The target is a DUF1330 domain-containing protein from Actinomycetes.

Target sequence: MAPDPTAPTSADPTAADDDPLLLCCLLWAQPGRRPAMSAYEDRVLELLGDHGGVVLQRVVAQDFEDDDASAGPGQRGASTRPDEVQVYRFPGSGALERYLADPRRAALADERDAVVARTELFRVATA

Starting minibinder sequence: MIRERLDRLLAAAERGEPVDPAEVERAVEEIERRVRAAGRPELLTSSFQDFRPAFRYSPGNLQAVINLLRRLRKTLAGLE

Modelled complex:
């Protein structure tokens, strides 16, 4: 068995200085575009992988029939619940910088605008 | 005037020349102001809101500057 890189040294200050960046991304689709946003995100997350990013969790909001019934004519498009939540990790700030600036990502901006209405991105830590 | 300013900044960035981050930030603020004054907040799209923090995260990264400036030009064109 190869040496365990998580052995006692991984909990030291050195590990904290080199720790990956954990991020949470909340996404809201344009109206009626949740499947299209998901397909767009499939392609963008491949670019994240090219920069050493790893998707740790990716979940989509589920609707209940009671939610649909209660969302009558007076409740239009003003949902605070994101349509999709992603948690991912980058090996360091340089990798995140390169991903955020990647021109292949920028080339998809028009598609992003057609399918994604809003995003929020913030750093997180494991509890 | 703002379009000519954006074109000059973008051309410099595309040539690999340093671009003053304060000039980029002033261009962002001017475009945001014009969008709001025109009553067109939908022009501040999700891609704009993606590129702005990318620039702020690494303002010396010329690719992030290029991405943002190109989006600003498109936003300005949408006001016309």
């Amino acid at each position: 068995m190869a040496p365990d890189p998580t052995a006692p040294t991984s909990a030291d200050p050195t590990a904290a200085d080199d720790d990956p960046l954990l991020l949470c991304c909340l996404l809201w689709a344009q109206p009626g575009r949740r499947p299209a946003m998901s397909a767009y995100e499939d392609r963008v997350l491949e670019l994240l992988g090219d920069h050493g990013g790893v998707v740790l969790q990716r979940v989509v909001a589920q609707d209940f029939e009671d939610d649909d019934a209660s969302a009558g004519p007076g409740q239009r498009g003003a949902s605070t619940r994101p349509d999709e939540v992603q948690v991912y990790r980058f090996p360091g700030s340089g990798a995140l910088e390169r991903y955020l600036a990647d021109p292949r990502r920028a080339a998809l901006a028009d598609e992003r605008d057609a399918v994604v209405a809003r995003t929020e991105l913030f750093r997180v830590a494991t509890a | 005037m703002i379009r000519e300013r954006l074109d000059r900044l973008l051309a410099a960035a595309e040539r690999g020349e340093p671009v003053d981050p304060a000039e980029v930030e002033r261009a962002v603020e001017e475009i945001e102001r014009r969008v709001r004054a025109a009553g067109r907040p939908e022009l501040l799209t999700s891609s704009f809101q993606d590129f702005r923090p990318a620039f702020r995260y690494s303002p010396g990264n010329l690719q992030a500057v290029i991405n943002l400036l190109r989006r600003l030009r498109k936003t300005l064109a949408g006001l016309e």

All structures and binding outcomes here are computed predictions, not laboratory measurements.

Carrying T45->H, S47->H and N67->W, the binder is predicted to bind far more weakly than the starting design. Originally, its loop residue T45 and S47 on helix 3 hydrogen-bond to target D113, while N67 on helix 4 bonds to the backbone of target A101. The mutant has no reliable placement on the target. Bulky rings may disrupt these close polar contacts, but no single swap can be blamed. The starting sequence remains the working design.

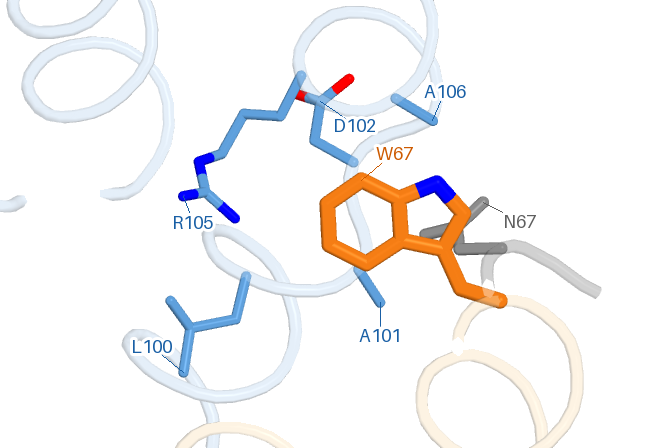
Binder N67->W near target A101 and A106, with the old side chain gray, the new one orange and target residues blue. Here and below, any dashes link polar atoms that lie close in one sampled model; the description keeps to bonds found in a majority of the models.

All told, the mutant with D50->L, F51->W and Y57->F is expected to bind far more weakly. All three sit on helix 3, where D50 forms a salt bridge with target R105, F51 lies against target A106 and A109, and Y57 meets target L96 and E97. Leucine cannot keep the charge pair, and tryptophan may be too large, though without a trustworthy structure the cause stays uncertain.

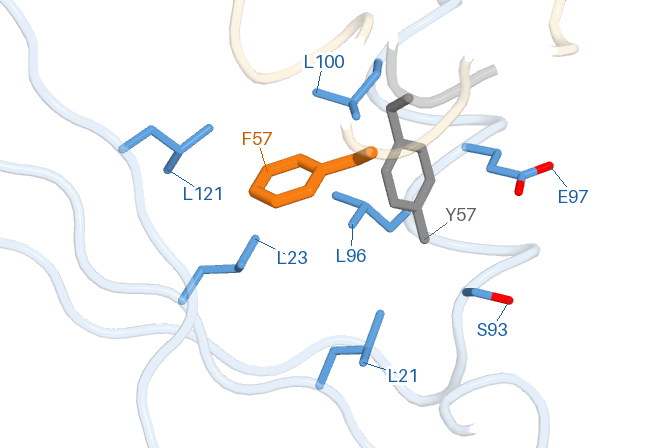
Binder Y57->F near target L96, E97 and L100.

If we introduce D50->Q alone, we see looser predicted binding. Glutamine still rests against target R105 and R112, but the salt bridge to R105 is gone. Removing a negative charge beside these arginines is the likely cost, and the working design keeps D50.

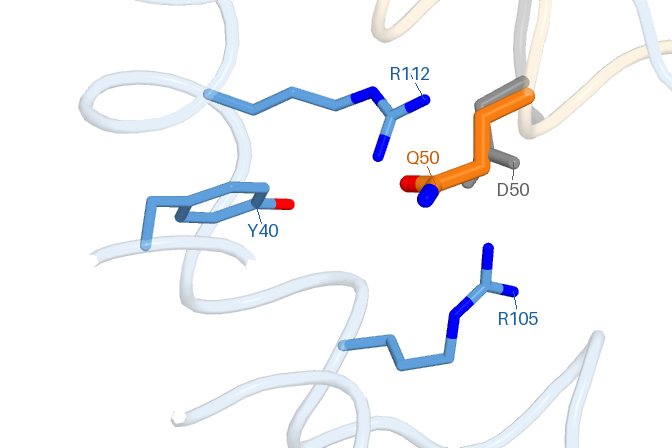
Binder D50->Q with target Y40, R105 and R112.

Note that S47->V, Q63->R and R71->N together greatly weaken predicted affinity. Valine has no hydroxyl to bond with target D113 and makes no lasting contact. On helix 4, R71's salt bridges to target D110 and D113 give way to an asparagine that only grazes target A109, while R63 stays against target A101 and P103. The binder shifts, and its T45 also lets go of D113, suggesting that these acidic residues need their partners.

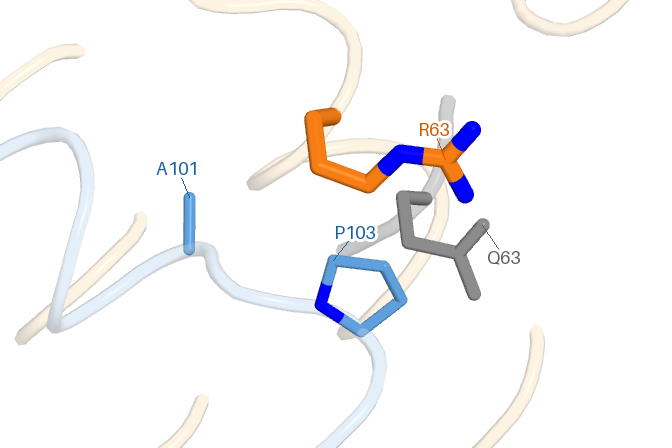
Binder Q63->R beside target A101 and P103.

Carrying F51->H, Y57->K and N67->F, the binder is severely impaired in modelled binding. Aromatic residues that lay against the target's helices become more polar, and phenylalanine cannot reproduce N67's hydrogen bond to the backbone of target A101. Either change could matter, but no dependable complex emerges to distinguish them.

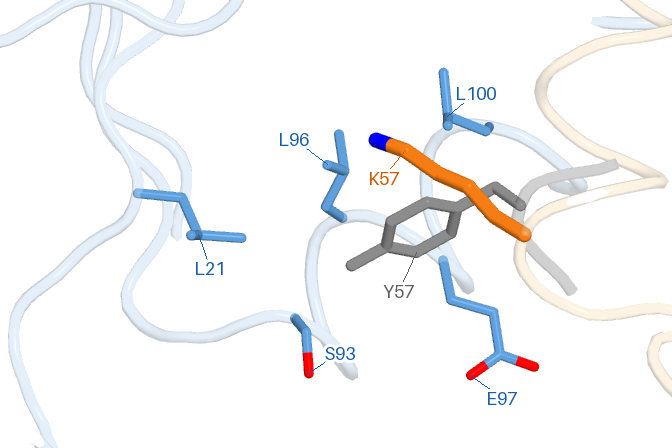
Binder Y57->K near target L96 and E97, with the mutant laid onto the earlier design's pose.

Taken together, R40->K, F51->S and T75->I give a mutant predicted to bind far more weakly. Neither R40, in a loop, nor T75, on helix 4, has a consistent target contact to lose. Suspicion therefore falls on removing the ring that covers target A106 and A109, although that swap is not isolated and the mutant cannot be placed with confidence.

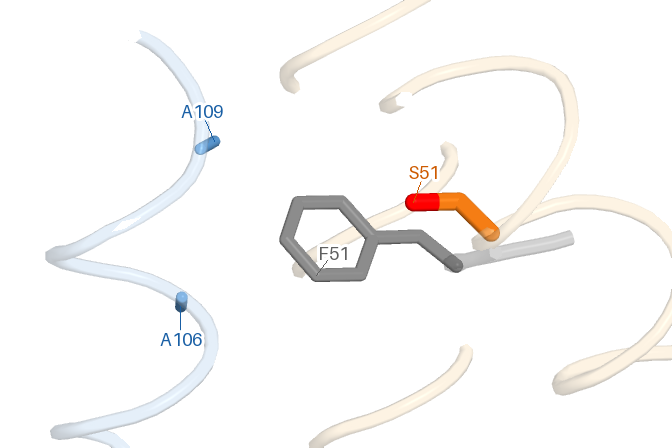
Binder F51->S with target A106 and A109.

If we introduce L6->I, D50->Q and S58->F, we see tighter predicted binding. Position 6, on helix 1, stays out of the interface. Loop residue S58 hydrogen-bonds to target E97, whereas F58 spreads across target S93, L96, E97 and L100. Q50 now hydrogen-bonds to target R105 and R112, binder Q49 bonds to the backbone of target T119, and binder N61 meets E97 as Y57 leaves it. Since D50->Q alone is unfavorable, covering the target's leucines with a ring is a plausible but unproven source of the gain. All three swaps enter the working design.

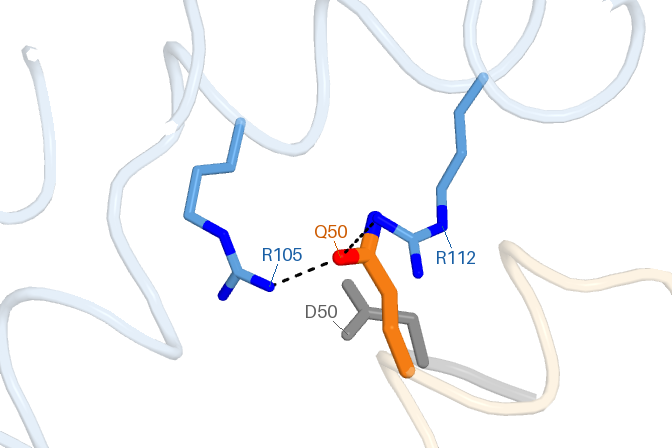
Binder D50->Q beside target R105 and R112.

Note that Y57->M leaves predicted affinity about where it is. In the working design, Y57 only brushes target L100 and L121 through R123. Methionine settles against L100 and L121, a reasonable nonpolar match, but binder S46 loses hydrogen bonds to target D113 and the V116 backbone. These effects may cancel, and Y57 stays.

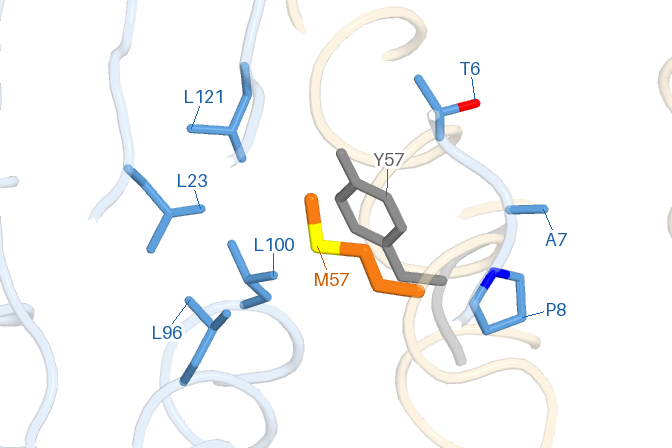
Binder Y57->M near target L96, L100 and L121.

With Q49->Y, Q50->D and F58->D, the binder is greatly impaired in predicted binding relative to the working design. No credible bound arrangement is found. D50 merely restores the starting residue, so the other swaps are likelier causes. On helix 3, tyrosine replaces the glutamine bonded to the backbone of target T119, while D58 would put a negative charge beside target E97 and its neighboring leucines.

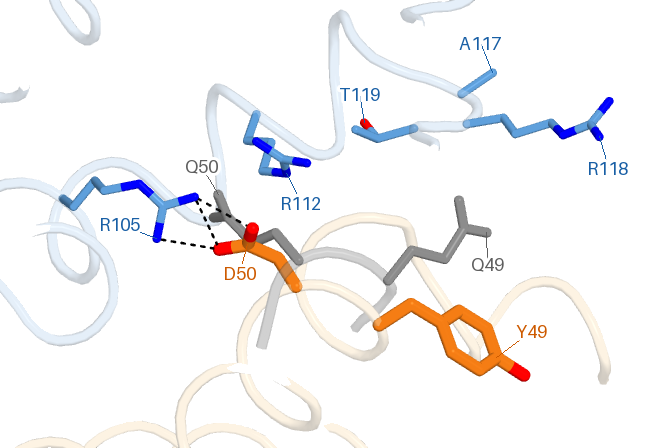
Binder Q50->D and Q49->Y with target R105, R112, R118 and T119.

All told, the Q63->F mutant is computed to bind more weakly. The ring keeps glutamine's contacts with target A101 and P103 and adds D102 and A106. Elsewhere, binder N61 loses target E97 and binder Q49 leans onto target T119. The contacts do not clearly explain the decline: touching more of the target need not help.

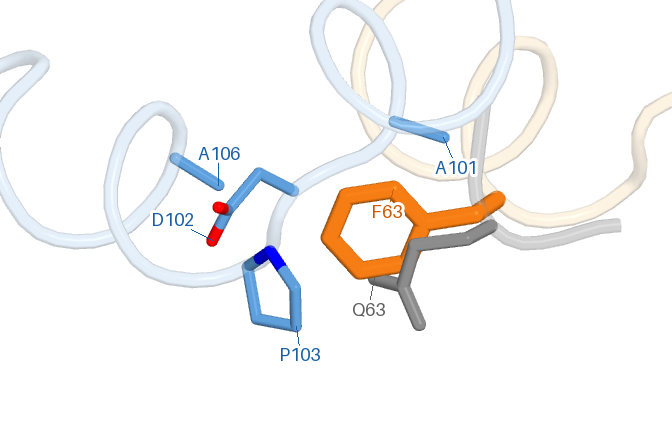
Binder Q63->F beside target A101, D102, P103 and A106.

If we make F51->Y, Y57->R and F58->Y, the prediction is looser binding. Y51 keeps target A109 but loses A106, and R57 finds no stable partner. Y58 hydrogen-bonds to target S93 but no longer lies on L96 and L100, and binder S47 loses its packing against A109. Reduced nonpolar contact may outweigh the new hydrogen bonding.

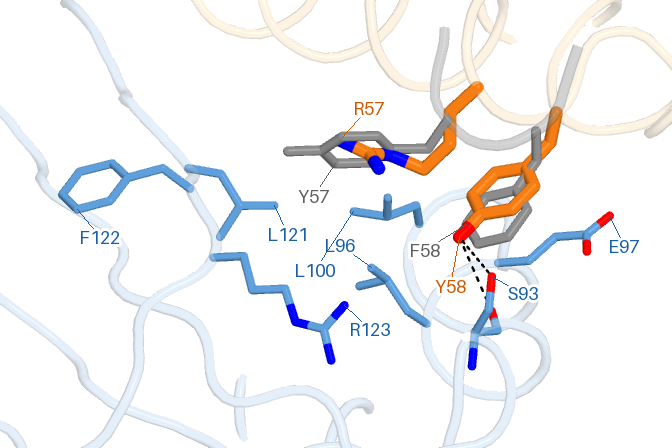
Binder F58->Y and Y57->R with target S93, L96, E97, L100 and L121.

Note that N67->E leaves expected affinity essentially as is. Both side chains rest on target A106, and the added charge finds no salt bridge, which may be why little changes. Binder F51 picks up target R105, while binder Q50 loses its hydrogen bond to target R112. The working design retains N67.

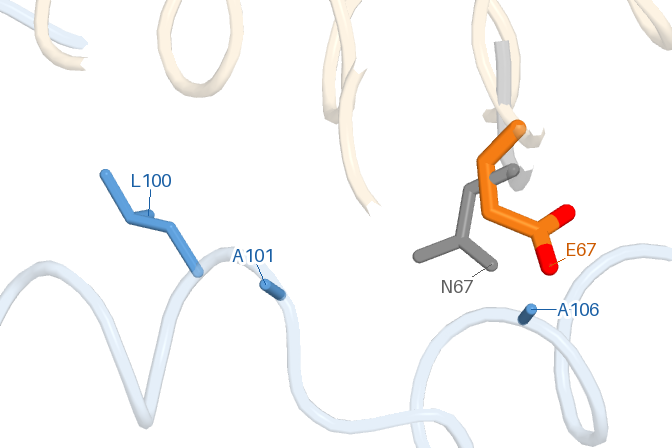
Binder N67->E near target L100, A101 and A106.

Carrying P53->Q, the binder is improved in predicted binding. Proline at this helix 3 position makes no sustained contact, whereas glutamine lies against L121, in a target strand, and hydrogen-bonds to its backbone. Binder Y57 also bonds to that backbone and settles onto target L100. These gains apparently outweigh losses that include the hydrogen bonds from binder Q49 and Q50 to target T119 and R112. Removing a proline may also ease the helix. Q53 joins the working design.

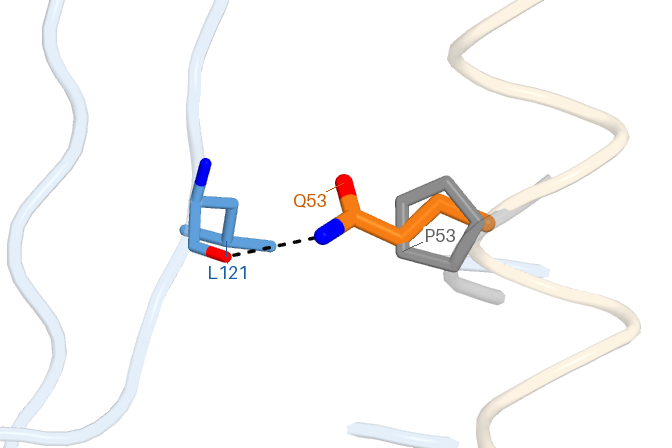
Binder P53->Q beside target L121.

On balance, the mutant with T45->R, S46->L and Q50->D is predicted to bind about as well as the working design. R45 and L46, the latter on helix 3, give up side-chain hydrogen bonds around target D113 but still pack there, R45 against D113 and L46 against target R112 and V116. Binder Q53 also loses its bond to target L121. A salt bridge from D50 to R112 may compensate. None of these swaps is kept.

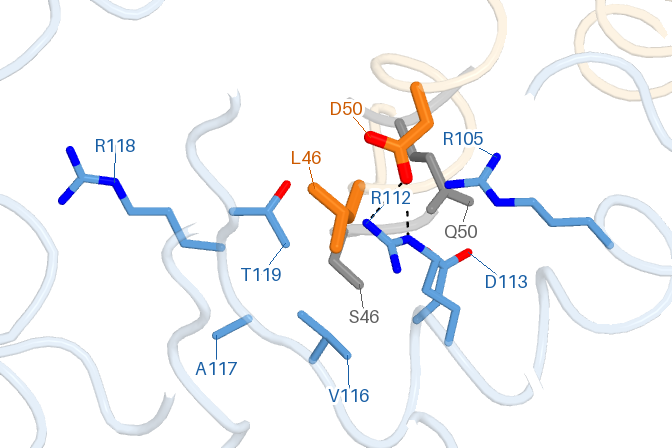
Binder S46->L and Q50->D with target R105, R112, D113 and V116.

If we introduce F51->E, A54->F and Y57->M, modelled binding holds roughly steady. E51 trades contact with target A106 and A109 for a salt bridge to R105. Further along helix 3, F54 extends alanine's contact with target L100 to L96 and L121, and M57 reaches target L23 and L121 through R123. The binder shifts, seemingly exchanging one adequate fit for another, and the working design is unchanged.

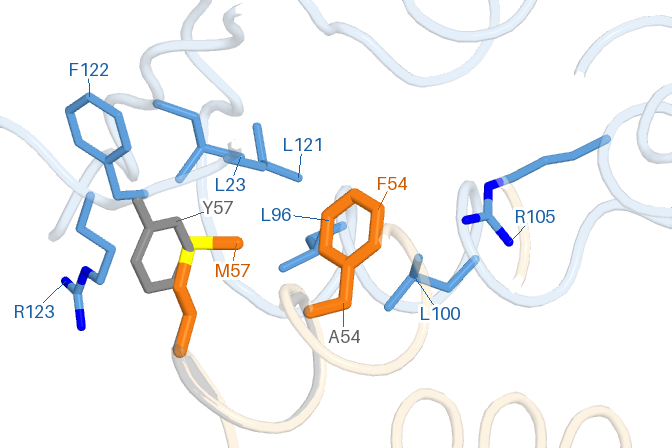
Binder Y57->M and A54->F near target L23, L96, L100 and L121, with the old binder laid onto the new pose.

Note that F58->Y alone leaves predicted affinity much the same. Tyrosine preserves the contacts with target L96, E97 and L100 and adds hydrogen bonding to target S93, with no evident benefit. This hints that the earlier decline involving Y58 depended on its companion swaps, although that mutant also lacked Q53. F58 stays.

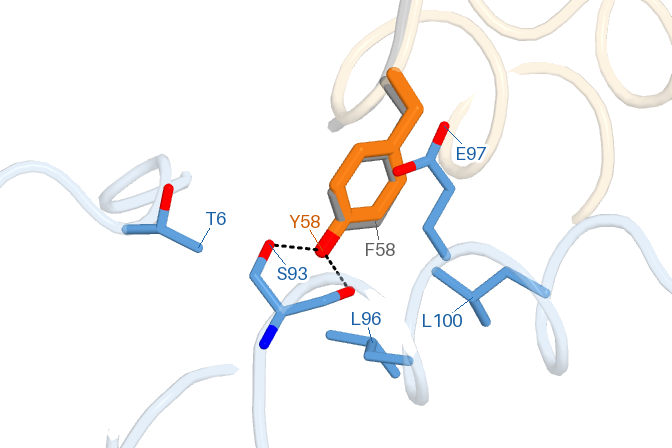
Binder F58->Y beside target S93, L96, E97 and L100.

The best design overall carries L6->I, D50->Q, P53->Q and S58->F. Its interface is confidently modelled, and it is predicted to bind far better than the start.

Final sequence: MIRERIDRLLAAAERGEPVDPAEVERAVEEIERRVRAAGRPELLTSSFQQFRQAFRYFPGNLQAVINLLRRLRKTLAGLE

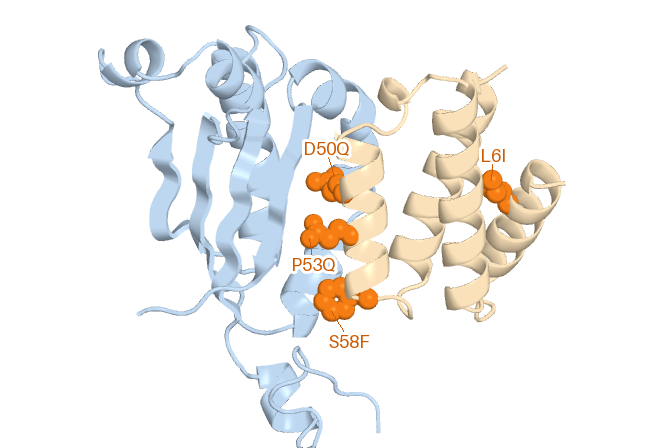
The whole final complex, with the target pale blue, the binder pale orange and side chains that differ from the start as orange spheres.

For this target, the predictions favor polar anchoring combined with nonpolar coverage. Small hydroxyl side chains at binder positions 45, 46 and 47 hydrogen-bond to target D113, while positive R71 and K74 pair with the target's D110 and, for R71, D113. Positions 45 and 46 tolerate larger residues in one combination, but every mutant altering 47 or 71 fares far worse, always alongside other swaps.

The predictions also favor phenylalanine or tyrosine at binder 58, over target L96 and L100, and glutamine at binder 53, reaching the backbone of target L121. The latter is the only gain traced to a single swap. Binder 57 accepts tyrosine or methionine, and 67 asparagine or glutamate. Binder 50 suits aspartate or, in the improved design, glutamine, facing target R105 and R112. Phenylalanine is the safest choice at binder 51, though glutamate is tolerated alongside F54 and M57.

The predictions disfavor phenylalanine at binder 63 and proline at 53. Less certainly, since the evidence comes from combined swaps, they argue against an acid at 58, leucine at 50 and large aromatic rings at 67.